# The interface between a minibinder and an Mth938-like domain

The target is an Mth938-like domain-containing protein, and the sequence shown may be a single domain of it.

Target sequence: MNTGIEIREAHFPGRAPIDAYGNGGFRFAEMSHRGSLLCLPSGVHGWEPAQPPLLTVNDLELILEQASDIEILLVGTGMDLRRIPEDVKAILREHRITSDPMSTGAAVRTYNVLLAEDRAVAAALIAVE

Its site spans an exposed strand edge and a neighbouring surface of helices, strands and loops, where nonpolar patches lie among charged side chains. The binder, 63 residues long, meets it with an N-terminal loop and two helices.

Starting binder: DDPFPWYEANGDDPEEMTREFIDILAQQAARYRASGPDDDDIRFFLILLAALLRFLARRRRRR

Every structure described here, like every gain or loss in binding, comes from computation and not from measurement. Each mutant is compared with the parent sequence, meaning the best design up to that point.

## The second helix and the N-terminal loop

The first mutant is N10D+F44T+L52F+F55Q. Binder Asn10 hydrogen-bonds to target Asp19, and binder Phe44 lies against target Ile72, Leu74, Asp100, Met102 and Thr110. The binder's Leu52 and Phe55 contribute little contact. For this variant, the predicted strength of binding grows, and it becomes the parent sequence. The new Phe52 packs against target Thr110 and Val113, while Gln55 hydrogen-bonds to target Glu117. These gains may outweigh the smaller footprint of Thr44 and the placement of Asp10 beside the like charge of target Asp19, although no substitution can be credited individually.

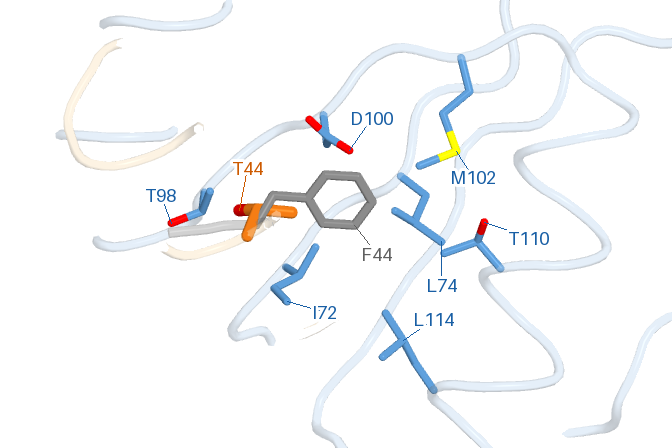
F44T near target Ile72, Asp100, Met102 and Thr110, with the old side chain gray, the new one orange and target residues blue. Throughout, dashed lines are the polar contacts of just the one model drawn; the text counts only contacts that most of the models share.

In A9M+M17R+D38Q+L48M, binder Ala9 starts with backbone bonds to target Asp19 and Asn112, and Met17 only grazes the target. Binder Asp38 forms salt bridges with target Lys89 and Arg93, and Leu48 rests on target Thr110 and Leu114. With these substitutions, the complex is predicted to form less readily. Met9 adds packing but loses the Asn112 bond, Arg17 and Gln38 find no steady partner, and Met48 leaves Leu114. The lost salt bridges are one plausible cost.

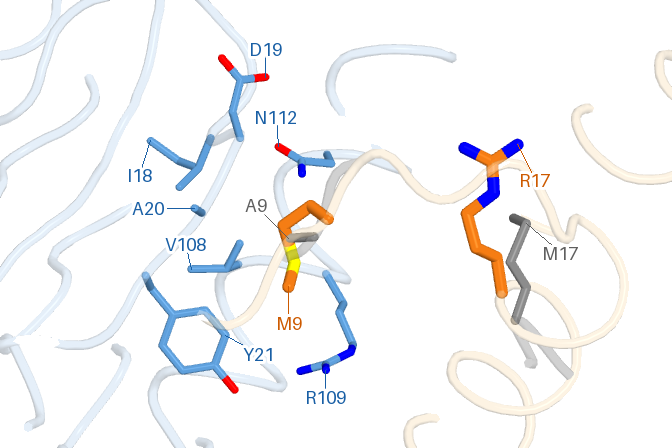
A9M and M17R with target Asp19, Tyr21, Val108, Arg109 and Asn112.

## The first helix and target Asp100

Q27F+R31M replaces binder Gln27, which hydrogen-bonds to target Ser103, and Arg31, which pairs with target Asp100. Both also touch target Leu81. This variant is expected to bind far less tightly than the parent sequence. The binder shifts, with Phe27 against target Leu81, Arg83 and Pro101 and Met31 scarcely in contact. Nonpolar side chains cannot make the polar bonds that probably position this helix.

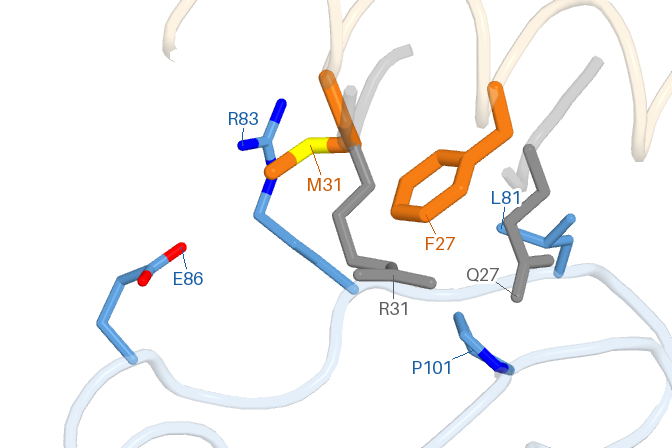
Q27F and R31M near target Leu81, Arg83, Glu86 and Pro101, with the old binder laid onto the new pose.

D2L+Q28V alters binder Asp2, hydrogen-bonded to target Asn23, and Gln28, which bonds to target Asp100 and the Pro101 backbone while touching Met102. The computed strength of binding shrinks sharply. Neither replacement makes a firm contact, and the pose moves. Valine is short and has no amide, so it seems poorly suited to reaching Asp100.

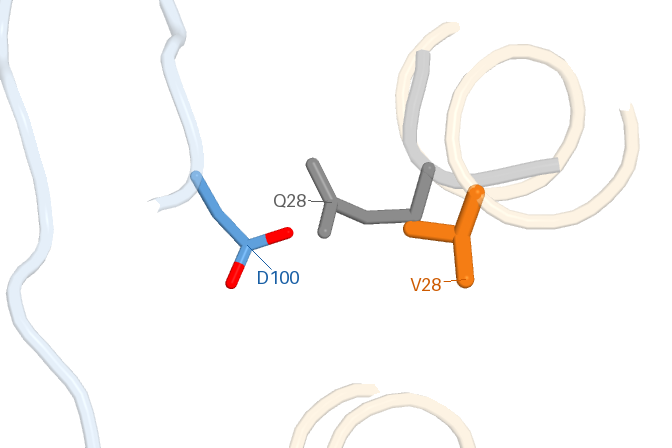
Q28V and target Asp100, with the old binder laid onto the new pose.

Q27F+Q28Y exchanges both binder glutamines, the partners of target Ser103 and Asp100, for aromatic residues. The modelled complex forms less readily. Tyr28 still bonds to Asp100, but the bonds to target Ser103 and Pro101 disappear and the binder again shifts. Reaching Asp100 is apparently not enough.

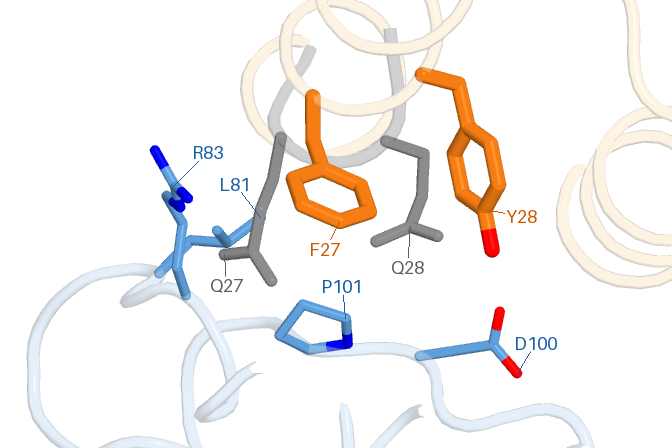
Q27F and Q28Y near target Leu81, Arg83, Asp100 and Pro101, with the old binder laid onto the new pose.

## The strand edge

Y7N changes a binder loop residue that packs against target Tyr21 and pairs with it backbone to backbone. Taken alone, this substitution is predicted to give tighter binding, and it is carried forward. Asn7 keeps both interactions and adds a hydrogen bond to the Tyr21 backbone. Its small amide may help fasten the loop to the strand.

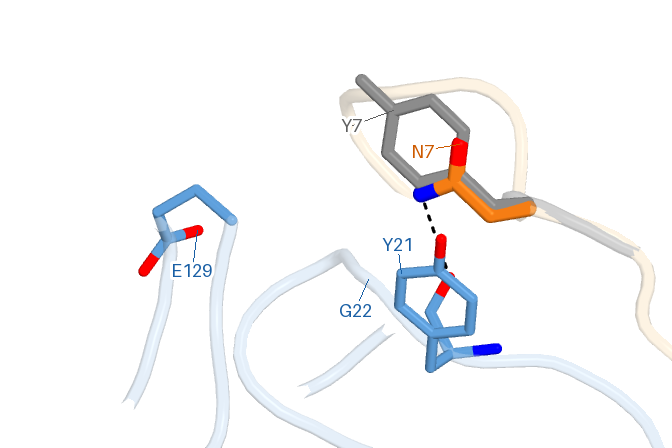
Y7N beside target Tyr21, Gly22 and Glu129.

## The surface around target Asp100 and Thr110

D41S removes a binder carboxylate lying close to the like charge of target Asp100. For this variant, the predicted strength of binding falls. Ser41 hardly reaches Asp100, and binder Asp38 loses its bridges to target Lys89 and Arg93, although Asp40 picks up Lys89. Relieving repulsion would ordinarily help, so the cost may lie in this rearrangement.

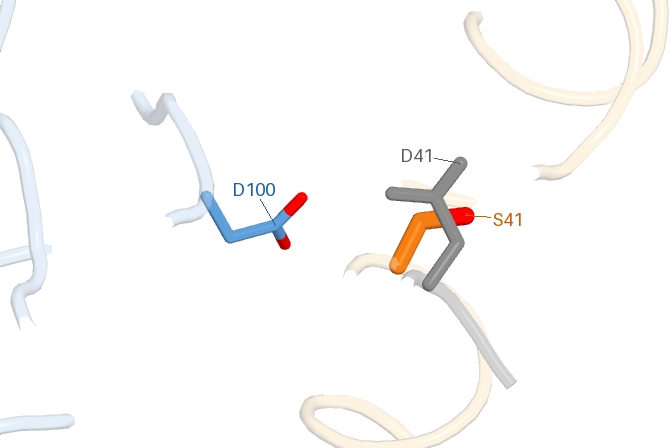
D41S beside target Asp100.

Q28Y now appears by itself, replacing the binder glutamine that contacts target Asp100 and Met102. The complex is expected to form much less readily. Tyr28 retains both partners, while binder Phe52 loses target Thr110. The contacts do not explain so large an effect, though the ring may be too bulky here.

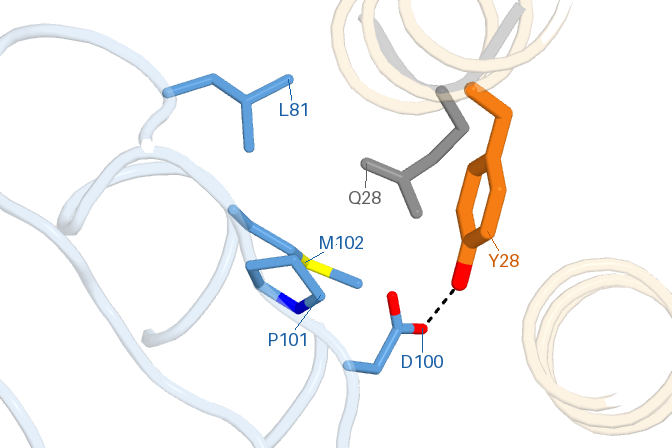
Q28Y among target Leu81, Asp100, Pro101 and Met102.

E20Q+R31W+D40G+D41Y removes four binder charges. Glu20, Arg31 and Asp40 pair with target Arg109, Asp100 and Arg93 respectively, and Asp41 lies near Asp100. This mutant is predicted to bind far less tightly. Gln20 keeps a hydrogen bond to Arg109 and Trp31 packs against target Leu81, Arg83 and Pro101, but Gly40 and Tyr41 offer almost nothing. The combined loss of salt bridges is a likely cause.

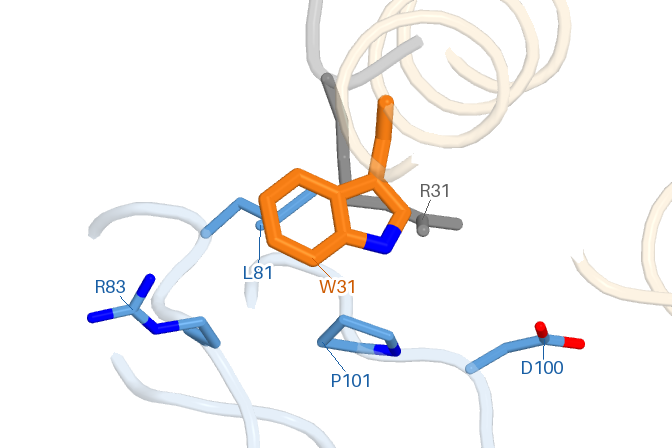
R31W near target Leu81, Arg83, Asp100 and Pro101.

L48N places an amide where binder Leu48 rests against target Thr110. The modelled strength of binding drops steeply. Asn48 hydrogen-bonds to target Asp100 instead, and the binder's N-terminal residues lose several contacts. The new bond probably cannot repay the loss of nonpolar packing.

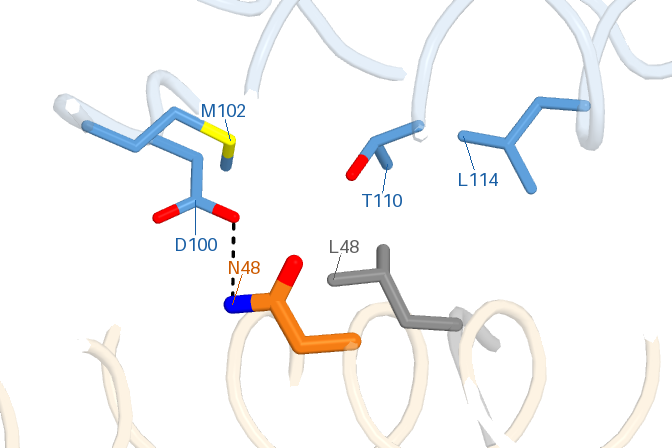
L48N with target Asp100, Met102, Thr110 and Leu114.

Q28E+A51H alters binder Gln28, bonded to target Asp100, and Ala51, which sits against target Glu117. The complex is predicted to form far less readily. No reliable pose emerges, so the new contacts are unknown. Repulsion between binder Glu28 and Asp100 is possible, as is crowding by His51.

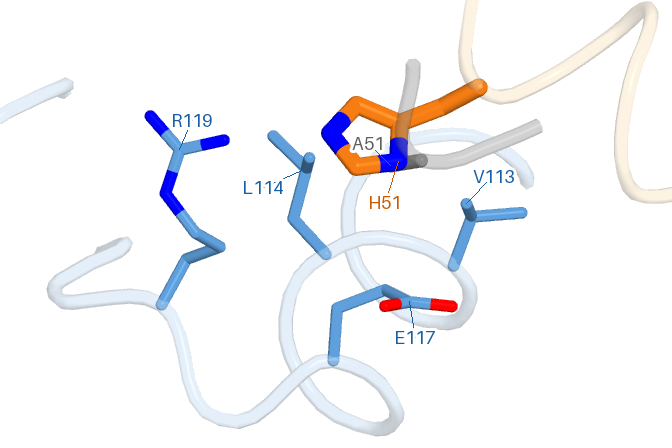
A51H near target Val113, Leu114, Glu117 and Arg119.

## The charged margins

E8N neutralises binder Glu8, which forms a salt bridge with target Arg27. Taken alone, it is expected to make binding much weaker than in the parent sequence. Asn8 only brushes target Asp19 and Ala20, and binder Asp2 takes over Arg27. Losing the original pair may matter, but the contacts account poorly for the size of the change.

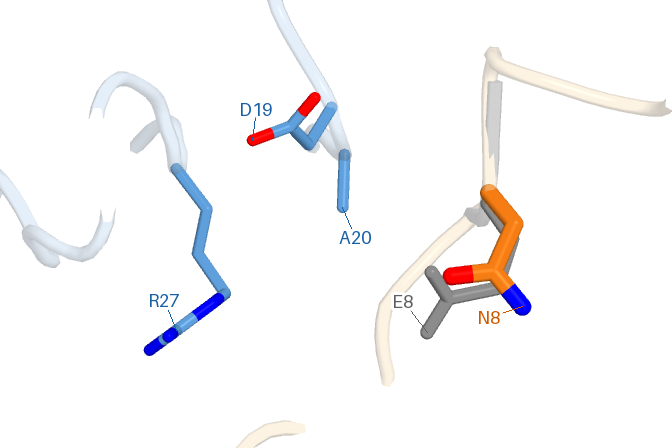
E8N with target Asp19, Ala20 and Arg27.

S35E+D40E lengthens binder Ser35, which scarcely reaches target Arg83, and Asp40, which pairs with target Arg93 and touches Thr98. The computed strength of binding grows, and this mutant becomes the parent sequence. Glu35 forms a salt bridge with Arg83, while Glu40 keeps its bridge and also packs along Arg93. Binder Ala9 and Gly11 gain backbone bonds to target Arg109. Long acidic side chains appear to suit this basic margin, though their separate contributions are unknown.

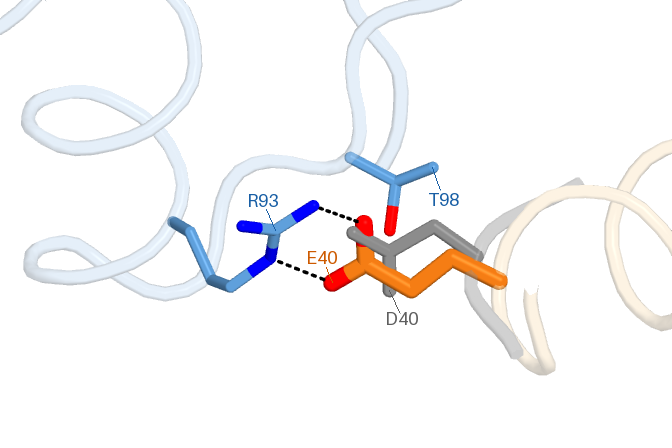
D40E beside target Arg93 and Thr98.

In F4L+E8N+Q28E+E40R, binder Phe4 and Glu8 start with only marginal contacts in the current parent, whereas Gln28 bonds to target Asp100 and Glu40 pairs with target Arg93. The complex is expected to form much less readily. Leu4 and Asn8 remain marginal, but Glu28 now faces Asp100, and Arg40 faces target Arg93 and Arg96. Replacing attraction with repulsion in both places is the likeliest explanation.

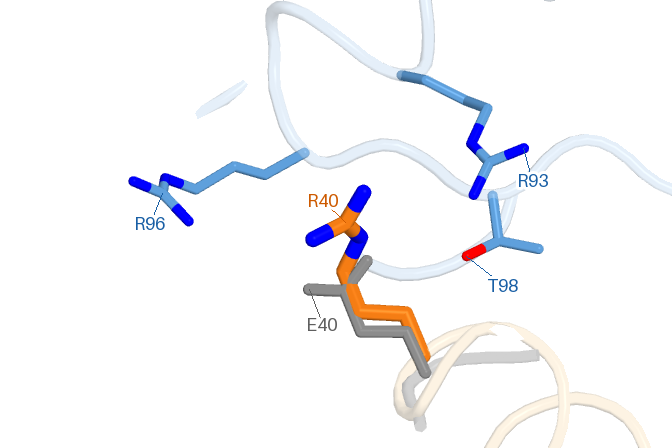
E40R near target Arg93, Arg96 and Thr98, with the old binder laid onto the new pose.

## The first helix and target Leu81

P5G+R31Y changes binder Pro5, which grazes target Asn23, and Arg31, which lies on target Leu81 and Pro101 and pairs with Asp100. This variant is predicted to bind less tightly. Tyr31 preserves the packing without the salt bridge, and a hydrogen bond from binder Tyr32 to Asp100 seems an inadequate replacement. Gly5 stays peripheral and may loosen the loop.

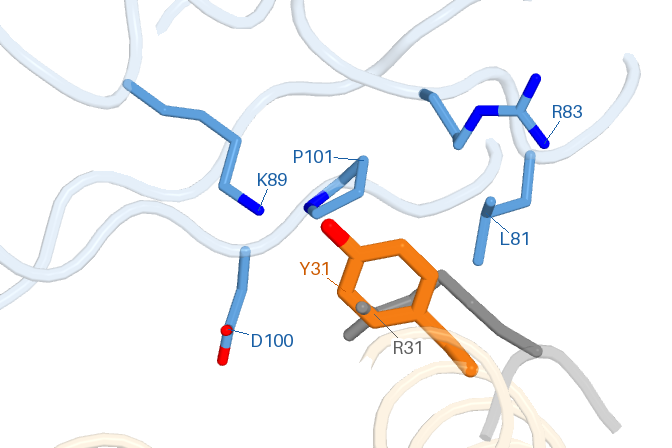
R31Y near target Leu81, Arg83, Lys89, Asp100 and Pro101.

Q27E+R31Y combines the same replacement of Arg31 with a change to binder Gln27, the partner of target Ser103, Met102 and Leu81. The predicted strength of binding declines. Glu27 keeps only Leu81, while Tyr31 adds a hydrogen bond to target Lys89. That gain probably cannot offset the missing Ser103 bonds and Asp100 bridge.

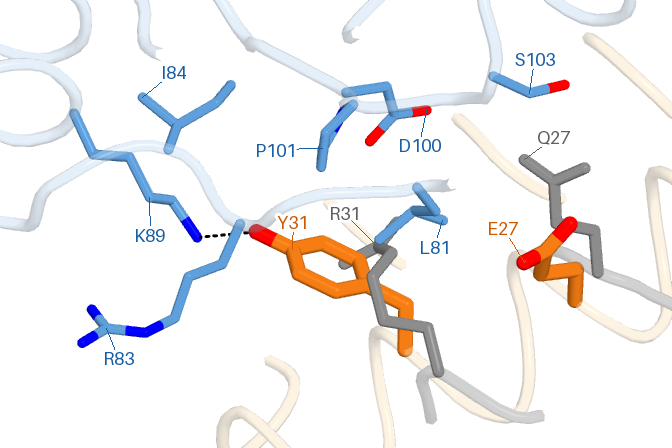
R31Y and Q27E with target Leu81, Lys89, Asp100, Pro101 and Ser103.

In P5A+A9L+Q27V+E35R, binder Pro5 is peripheral, but Ala9 makes backbone bonds to target Asp19, Arg109 and Asn112. Binder Gln27 bonds to target Ser103, and Glu35 pairs with target Arg83. The modelled complex forms far less readily. In a shifted pose, Ala5 remains peripheral, Leu9 trades backbone bonds for packing, Val27 touches only target Leu81, and Arg35 approaches the like charge of target Arg93. Several polar anchors are lost together, and any could contribute.

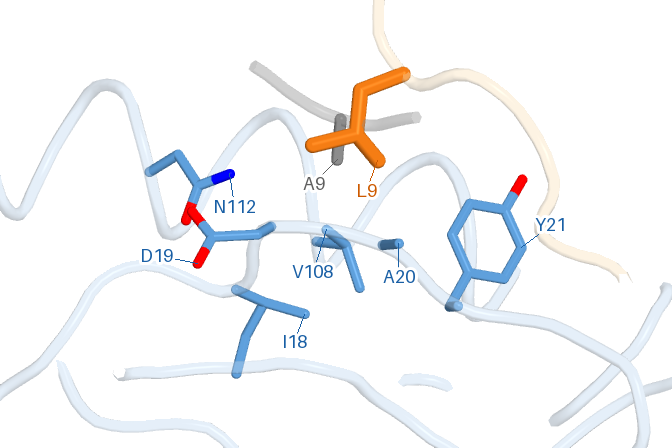
A9L near target Asp19, Tyr21, Val108 and Asn112.

## What the target asks of a binder

The best design carries Y7N+N10D+S35E+D40E+F44T+L52F+F55Q. It has a confidently modelled interface and is predicted to bind far better than the starting binder.

Final binder: DDPFPWNEADGDDPEEMTREFIDILAQQAARYRAEGPDDEDIRTFLILLAAFLRQLARRRRRR

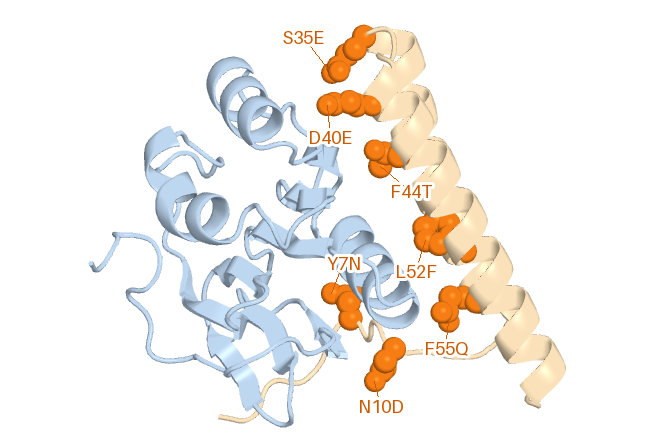
The final complex, with the target pale blue, the binder pale orange and side chains that differ from the start as orange spheres.

Along the target's strand edge, the predictions favor a binder loop with Trp6 for packing, Asn7 for hydrogen bonding to target Tyr21, and a small residue at position 9. On the first helix, they favor Gln27, Gln28 and Arg31, which address target Ser103, Pro101 and Asp100. Every mutant that alters this trio is predicted to bind less well, although only position 28 is changed in isolation.

The favored designs offer acidic side chains at binder positions 20, 35, 38 and 40 to target Arg109, Arg83, Lys89 and Arg93. On the second helix, Leu48 and Phe52 cover target Thr110, Val113 and Leu114, while Arg54, Gln55 and Arg58 engage target Glu117.

The predictions argue against bulky or nonpolar replacements in the first-helix trio, an acid at binder position 28, a polar residue at 48, and positive charge at 35 or 40. They also favor keeping binder Glu8 and Asp41, whose value is not evident from their final contacts.